Client: The target is Transcription elongation regulator 1-like protein, and the sequence here may be one domain of it. The binder is a 93-residue minibinder.
Target sequence: MKDKLSAAKTEFRDLLKETKIITFKSKKMIEESEQHLQDIVAILQNDKRYLILDCIEDERRHLLMAYIDELDRKGPPPPPTASEPTRRVTK
Starting binder sequence: SREIRRVIRRIRRYIRQGRVRALRRAGNDLISWLHYLSQELNRRGDHRRGERAMRLAFSTAKISMMLANGYDQRELFREMRNVARRVEEILDQ

Computed backbone of the complex, before any changes:
Amino acid sequence: MKDKLSAAKTEFRDLLKETKIITFKSKKMIEESEQHLQDIVAILQNDKRYLILDCIEDERRHLLMAYIDELDRKGPPPPPTASEPTRRVTK
Amino acid sequence: SREIRRVIRRIRRYIRQGRVRALRRAGNDLISWLHYLSQELNRRGDHRRGERAMRLAFSTAKISMMLANGYDQRELFREMRNVARRVEEILDQ
């Protein structure tokens, strides 16, 4: 029972990663318009990995918002004026 | 925009072939290009077409998700062809 719920949460995170519409800009767009969050949910609710978590709606919403926050923190890297150092190159 | 037209050709081909998984992969590429296109249009001050490009990205994502979950393929293929046409209309303006 508990292992099945944990697996379902993992599958939900996989769903979020597969959904290309959720980007680093999503947090700001939601802050400007709650409709943006509703539009994202309208897409996700067509997938069984979203629906299986209906019994824990508050936690599902938290997982979604946590993912959106994660992408916001990661952002796109700044355009490099310096190449990313390759510190793992053999030397 | 040549890259977007190439993705559209793949989408149309996969629809004709009935290849749902390949279509979904091309759809992901289209979503990424539509985000870029929307940003570029907004940066130029063309917010109307920028919003249209973003709505098409959302439509593509919804179609892809529904295809993965066994919804009616015929209707979803028709909707995806419509998305491809509307993307081309943006590119042609």
């Amino acid at each position: 029972m508990k292992d099945k719920l944990s697996a379902a949460k993992t599958e939900f995170r996989d769903l979020l990663k597969e959904t290309k519409i959720i980007t680093f800009k999503s947090k700001k767009m939601i802050e400007e318009s709650e409709q943006h969050l509703q539009d994202i949910v309208a897409i996700l609710q067509n997938d069984k990995r979203y629906l299986i978590l209906d019994c824990i709606e508050d936690e599902r919403r938290h997982l979604l918002m946590a993912y959106i926050d994660e992408l916001d923190r990661k952002g796109p890297p700044p355009p490099p004026t310096a190449s990313e150092p390759t510190r793992r190159v053999t030397k | 925009s040549r890259e977007i037209r190439r993705v559209i050709r793949r989408i149309r081909r996969y629809i004709r072939q009935g290849r749902v998984r390949a279509l979904r992969r091309a759809g992901n590429d289209l979503i990424s290009w539509l985000h870029y296109l929307s940003q570029e249009l907004n940066r130029r001050g063309d917010h109307r077409r920028g919003e249209r490009a973003m709505r098409l990205a959302f439509s593509t994502a919804k179609i892809s998700m529904m295809l993965a979950n066994g919804y009616d393929q015929r209707e979803l293929f028709r909707e995806m062809r419509n998305v491809a046409r509307r993307v081309e209309e943006i590119l042609d303006q």
How does the starting design sit on the target?

Consultant: Every pose and every outcome discussed here is computed from modeled complexes of the two chains, not measured. In the model, the binder's second and third helices lie against a target loop around Lys20, Ile21 and Thr23 and a helix running through His36, Asp39, Ile40, Ile43 and Asn46. From binder helix 2, Asn28 and Ile31 touch the target's Lys20, Ile31 also reaches Ile21, His35 covers Ile21 and Thr23, and Gln39 rests on Lys25. From helix 3, Phe58 fills a patch formed by the target's Ile21, His36, Asp39, Ile40 and Ile43. Ala61 meets Ile43, Met65 spans Leu15, Ile43, Asn46 and Asp47, and Met66 touches Asn46. In the loop after helix 3, binder Asn69 hydrogen-bonds to Asp47 and to the backbone of Asn46 and Lys48.

Client: Take that loop first. What does Asn69His do?

Consultant: It underperforms the parent sequence in silico by a wide margin, so Asn69 stays. Asparagine is a small amide that hydrogen-bonds to the target's Asn46, Asp47 and Lys48. With histidine there, the model no longer settles on a placement it trusts. The likely reason is size: a bulkier ring may not fit where the compact amide did.

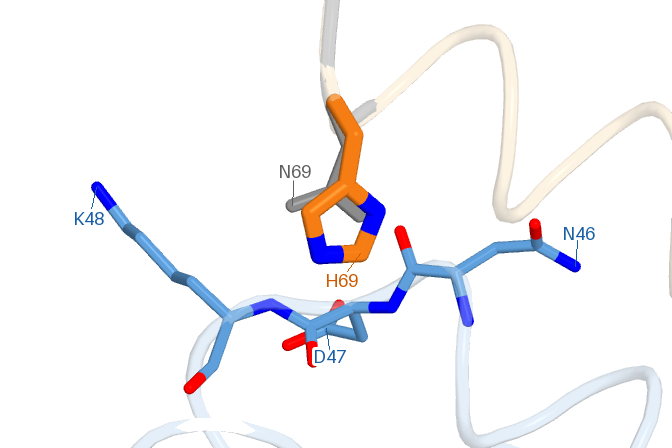
Asn69His laid onto the earlier design's pose, old side chain gray, new one orange, and the target's Asn46, Asp47 and Lys48 blue. In every panel, a dashed line is a polar contact in that particular model; the text goes by what most predictions agree on, which may be fewer bonds.

Client: Now helix 3, with three substitutions at once: Phe58Leu, Lys62Ser and Met65Trp.

Consultant: The predicted effect is strongly negative, and the parent sequence is unchanged. Before the change, Phe58 and Met65 make broad contact with the target, while Lys62 only grazes Ile43 and Asn46. Afterwards none of the three has a dependable position. Leucine gives up an aromatic ring and tryptophan adds bulk, so either might be responsible, but the variant cannot say which.

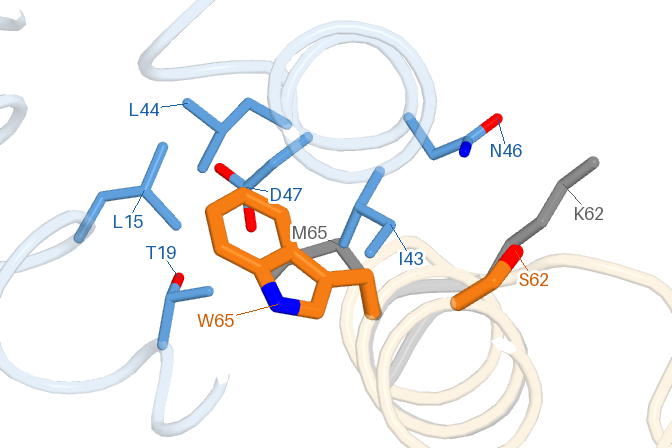
Met65Trp and Lys62Ser laid onto the earlier design's pose, with the target's Leu15, Thr19, Ile43, Leu44, Asn46 and Asp47.

Client: Then position 65 alone, as Met65Tyr?

Consultant: By the model, this variant is much less likely to bind, and methionine is kept. Met65 is a flexible, greasy side chain touching the target's Leu15, Ile43, Asn46 and Asp47. Tyrosine brings a rigid ring and a hydroxyl, and the predicted complex loses its definition. Since this is a single substitution, the drop belongs to it; poor accommodation of the larger ring is a reasonable inference.

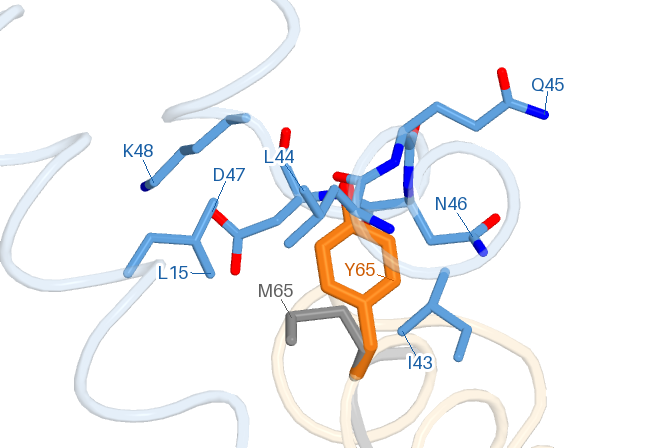
Met65Tyr laid onto the earlier design's pose, with the target's Leu15, Ile43, Leu44, Gln45, Asn46, Asp47 and Lys48.

Client: What about Lys62Leu, one residue further along from Ala61?

Consultant: It outperforms the parent sequence in silico and becomes the new parent. Lys62 had only a glancing touch on the target's Ile43 and Asn46; Leu62 settles firmly against Ile43, a natural match of greasy side chains. There are costs nearby: Ala61 moves its contact from Ile43 to Ile21, Met65 lets go of Asn46, and Asn69 loses its hydrogen bond to the Lys48 backbone. The prediction favors the exchange overall.

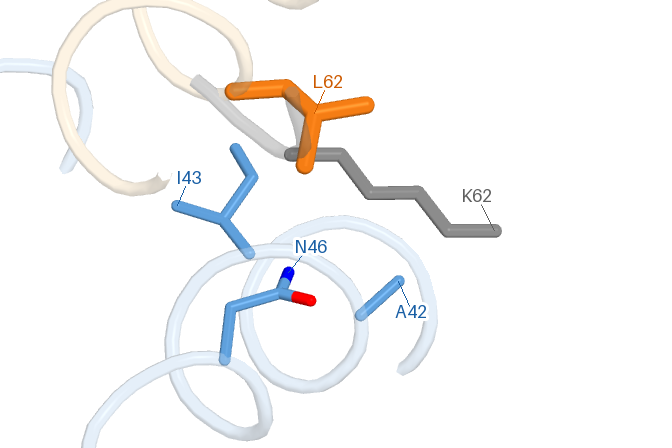
Lys62Leu beside the target's Ala42, Ile43 and Asn46.

Client: On that new parent, Phe58Tyr keeps the ring and adds a hydroxyl. How does it fare?

Consultant: It is expected to hurt badly, so Phe58 remains. The phenylalanine ring lies against the target's Ile21, His36, Asp39 and Ile43, and with tyrosine the model finds no reliable pose. The two side chains differ only by the hydroxyl, so the added polarity, or the little extra room it needs, is the probable problem in this largely greasy patch.

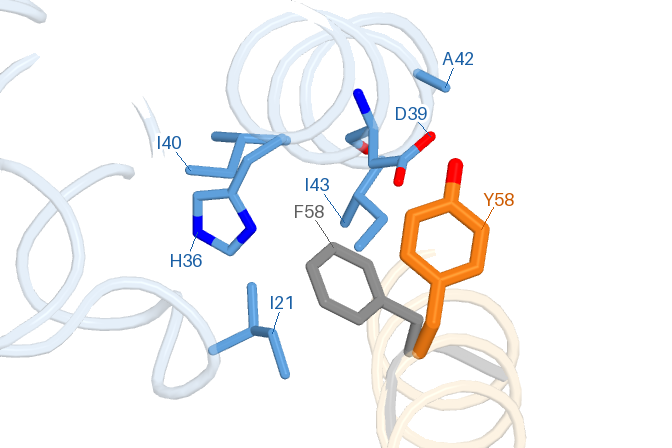
Phe58Tyr laid onto the earlier design's pose, with the target's Ile21, His36, Asp39, Ile40, Ala42 and Ile43.

Client: And Ala61Leu, which puts a larger greasy side chain against Ile21?

Consultant: The variant falls far below the parent sequence in the predictions, and alanine stays. Ala61 is a small residue touching the target's Ile21. Leucine is just as greasy but much larger, and its placement becomes uncertain. That points to limited space between helix 3 and the target, though this is an inference.

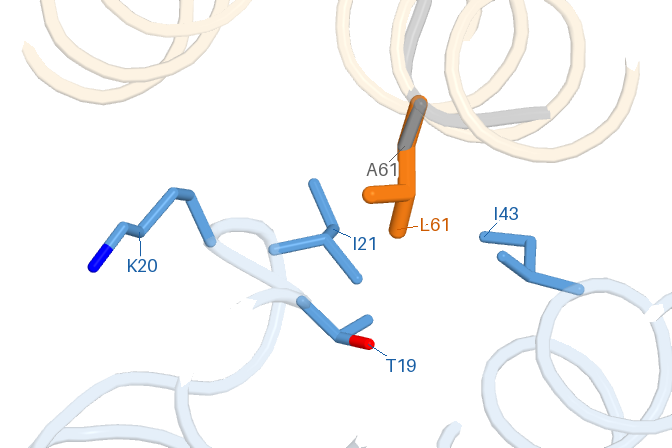
Ala61Leu laid onto the earlier design's pose, with the target's Thr19, Lys20, Ile21 and Ile43.

Client: Tyr71 is in the loop beyond Asn69. What happens with Tyr71Leu?

Consultant: By the model, it is much less likely to bind, and Tyr71 is retained. The tyrosine has only a light touch on the target's Asn46, and leucine has no steady contact at all. Losing a polar, aromatic side chain beside a polar asparagine may matter, but so slight a contact does not account for so large a drop.

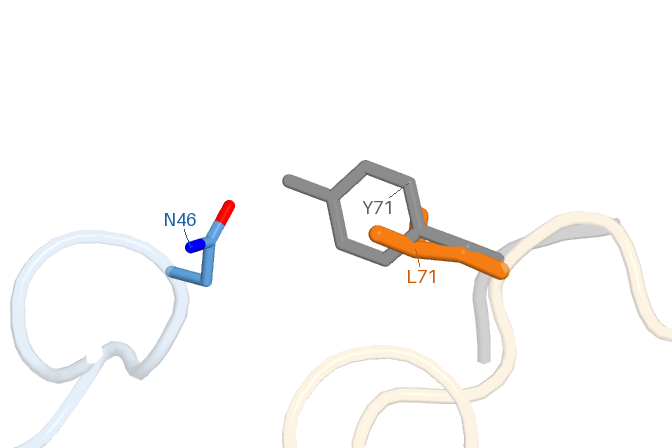
Tyr71Leu near the target's Asn46.

Client: Another triple on helix 3: Phe58Leu, Leu62Asn and Met65Tyr.

Consultant: This one also underperforms heavily, leaving the parent sequence as it was. In the parent, Phe58 and Leu62 both lean on the target's Ile43, and Met65 covers Leu15, Thr19, Ile43 and Asp47. The variant has no trustworthy pose for any of the replacements. Met65Tyr was harmful alone in the earlier background, so it may contribute here, but the shares of Phe58Leu and Leu62Asn cannot be separated.

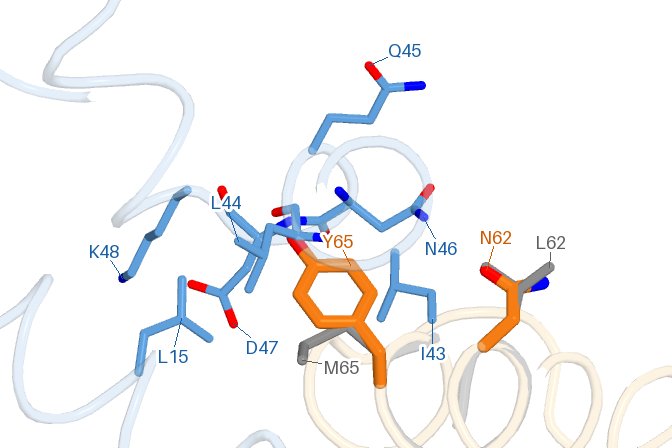
Met65Tyr and Leu62Asn laid onto the earlier design's pose, with the target's Leu15, Ile43, Leu44, Gln45, Asn46, Asp47 and Lys48.

Client: The next variant spans both helices: Asn28Asp, His35Tyr and Met65Val.

Consultant: The predicted effect is positive, and all three substitutions enter the parent sequence. Asp28 still rests on the target's Lys20, now with a negative charge near a positive one. Tyr35 adds contact with Ile21, including a hydrogen bond to its backbone, and keeps Thr23. Val65 gives up Leu15 and Thr19, holds Ile43 and Asp47, and picks up Asn46. Elsewhere, Asn69 regains its hydrogen bond to the Lys48 backbone, and Tyr71 now packs against and hydrogen-bonds to Asn46. The gain belongs to the set; no single member can claim it.

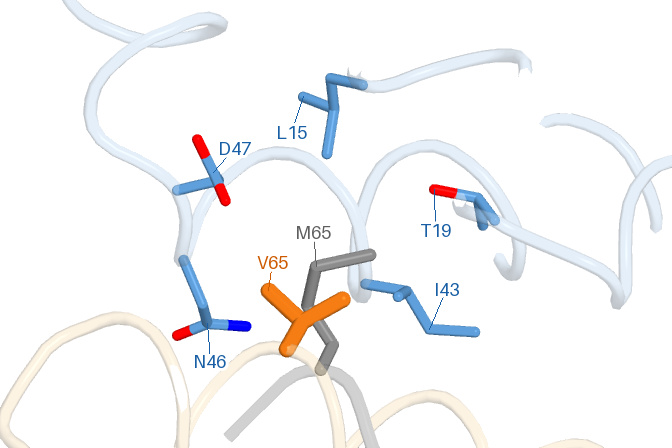
Met65Val beside the target's Leu15, Thr19, Ile43, Asn46 and Asp47.

Client: What if charge is introduced, with Gln17Glu, Ser32Asp and Phe58Arg together?

Consultant: The variant is expected to bind far less well, and none of the three is carried forward. Positions 17 and 32 have no steady target contact before or after. Arg58 does form a salt bridge with the target's Asp39 and still touches Ile21, but contact with His36 and Ile43 disappears. The whole pose shifts, and Ile31 loses Ile21. One new charge pair apparently does not repay the lost greasy contact, although the other two substitutions may also play a part.

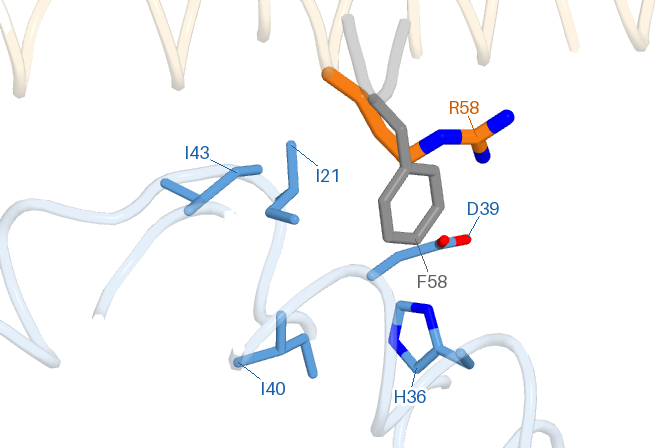
Phe58Arg beside the target's Ile21, His36, Asp39, Ile40 and Ile43.

Client: Tyr36Asn is on helix 2, next to the new Tyr35. Does it matter?

Consultant: In the predictions it matters a great deal: the variant is much worse, and Tyr36 stays. Yet Tyr36 has no steady contact with the target to lose. With asparagine the model is unsure of the complex, and the interface contacts do not explain why.

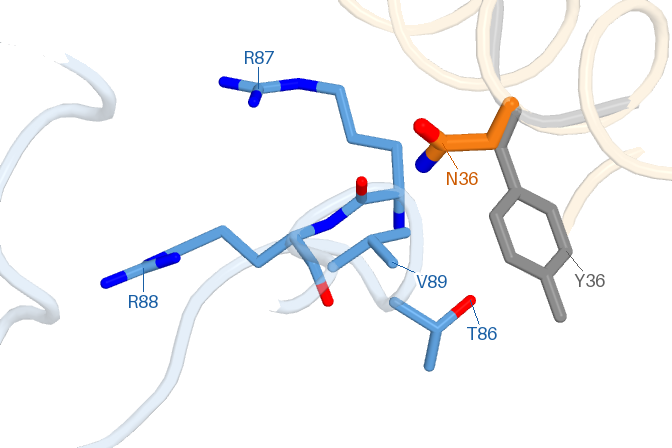
Tyr36Asn laid onto the earlier design's pose, with the target's Thr86, Arg87, Arg88 and Val89.

Client: Ile31Leu only rearranges a greasy side chain of the same size. Is it tolerated?

Consultant: No, it underperforms the parent sequence by a large margin in silico. Leu31 still touches the target's Lys20 and Ile21, just as Ile31 does, but the binder shifts as a whole. Ala61 loses Ile21, and Tyr71 loses both its packing and its hydrogen bond at Asn46. The side chain's shape, rather than its greasiness, seems to be what counts. Isoleucine is kept.

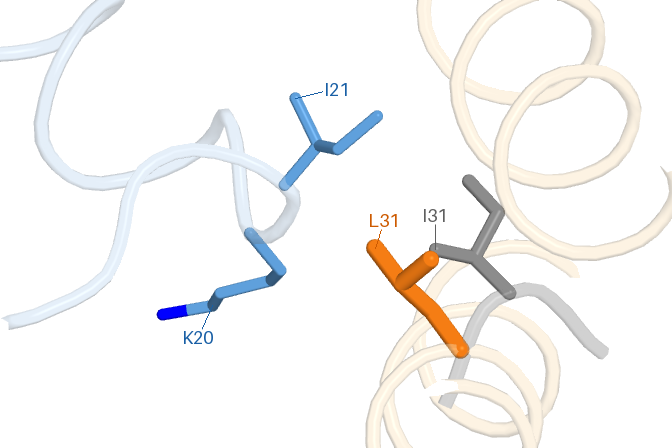
Ile31Leu beside the target's Lys20 and Ile21.

Client: Back to position 61, with the smaller step Ala61Val?

Consultant: This step is also predicted to be strongly unfavorable, so alanine holds its place. Ala61 touches the target's Ile21, and the model cannot place valine there with confidence. Valine is smaller than leucine but still larger than alanine, so both results fit a position with little room to spare.

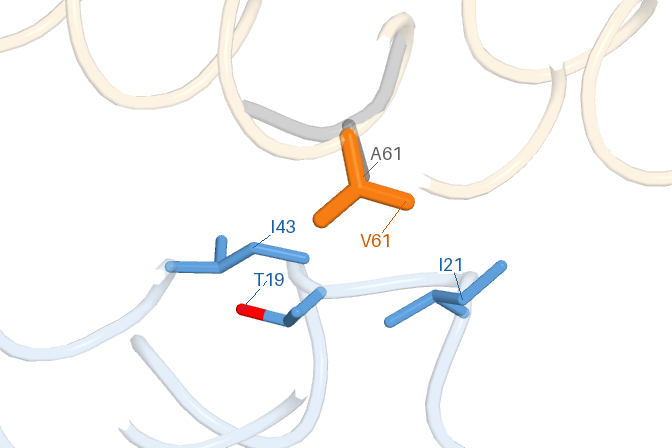
Ala61Val laid onto the earlier design's pose, with the target's Thr19, Ile21 and Ile43.

Client: Ala57Val makes a similar change one turn earlier on helix 3.

Consultant: The model again marks the variant as far less likely to bind, and Ala57 remains. The alanine only brushes the target's Ile21, so there is little contact to lose. The added bulk of valine may disturb the close approach here, but the contacts alone do not prove it.

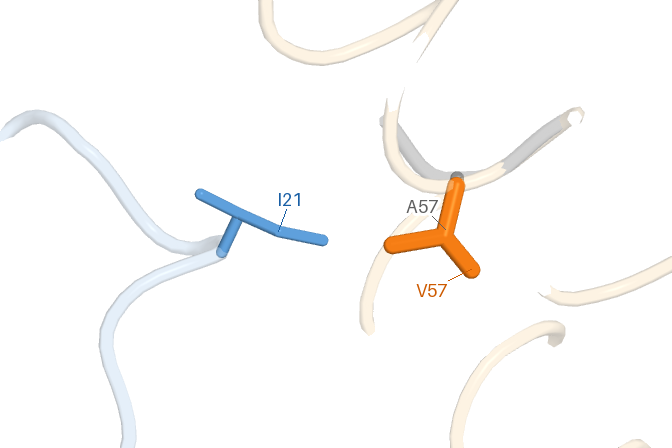
Ala57Val laid onto the earlier design's pose, with the target's Ile21.

Client: And Ile31Val, which trims position 31 instead of reshaping it?

Consultant: Trimming is expected to hurt just as clearly, with a large drop against the parent sequence. Val31 keeps the target's Lys20 but loses Ile21, plausibly because it is shorter. New contacts do appear: binder Arg24 forms a salt bridge with Glu18, Ser32 touches Pro80 and Trp33 touches Pro79. They do not rescue the prediction, and Ile31 stays.

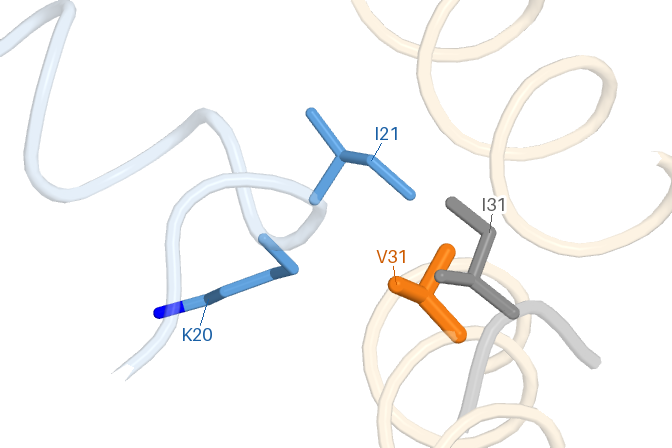
Ile31Val beside the target's Lys20 and Ile21.

Client: Leu62Lys would restore the starting residue at position 62. What does it do in the present background?

Consultant: It outperforms the parent sequence in silico and is carried forward. Leu62 packs against the target's Ile43, whereas Lys62 only skims Ala42, Ile43 and Asn46. Meanwhile Ala61 gains contact with Ile43. Leucine was favored here before positions 28, 35 and 65 changed, so the preference appears to depend on the surroundings. The contacts do not fully explain the reversal.

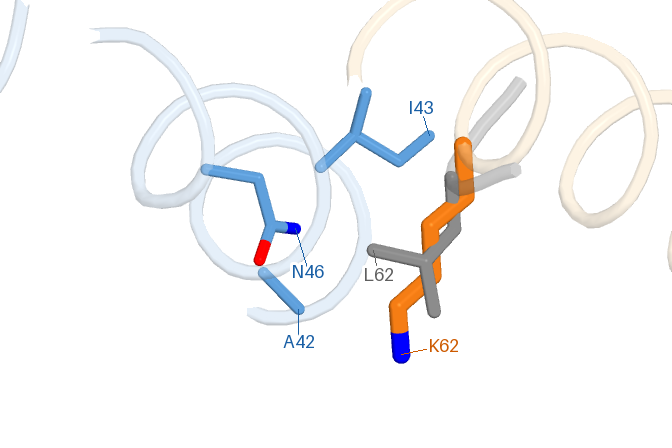
Leu62Lys beside the target's Ala42, Ile43 and Asn46.

Client: Which sequence stands best overall, and how does it differ from the start?

Consultant: The best is this latest parent, which is predicted to do far better than the starting design. It differs by Asn28Asp, His35Tyr and Met65Val, with Lys62 back in place. In its confident modeled pose, Phe58 again covers Ile21, His36, Asp39, Ile40 and Ile43, Ala61 touches both Ile21 and Ile43, and Tyr35 rests on Thr23 and Lys25.
Final binder sequence: SREIRRVIRRIRRYIRQGRVRALRRAGDDLISWLYYLSQELNRRGDHRRGERAMRLAFSTAKISVMLANGYDQRELFREMRNVARRVEEILDQ

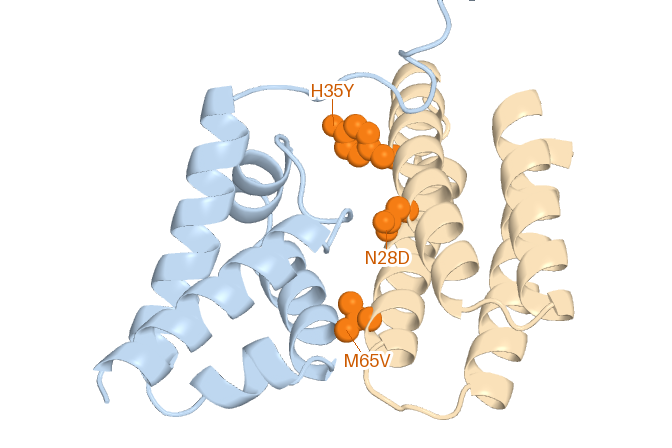
The whole final complex, target pale blue and binder pale orange, with the side chains that differ from the start as orange spheres.

Client: What, then, does this target want from a binder?

Consultant: The predictions favor a snug, greasy core around the target's Ile21 and Ile43, edged with well-placed polar contacts. Position 58 wants phenylalanine: tyrosine fails alone, while leucine and arginine appear only in failing combinations. Position 31 wants isoleucine, since leucine and valine both fail. Position 61 should stay alanine, and so should 57, where valine is harmful.

At 65, valine belongs to a successful set, tyrosine fails alone, and tryptophan is seen only in a failing group, so large rings look risky. Position 62 accepts leucine or lysine depending on its neighbors. Aspartate at 28, near Lys20, and tyrosine at 35, near Thr23 and Lys25, are promising, but they were tested only together with valine at 65.

At the other end, the predictions favor keeping Asn69 for its hydrogen bonds around Asp47 and Lys48, and Tyr71 beside Asn46. Tyr36 is also worth keeping, though its contacts do not show why. What to avoid is extra bulk at the tight alanines, polar or charged replacements for Phe58, and the assumption that a new salt bridge makes up for a disturbed core.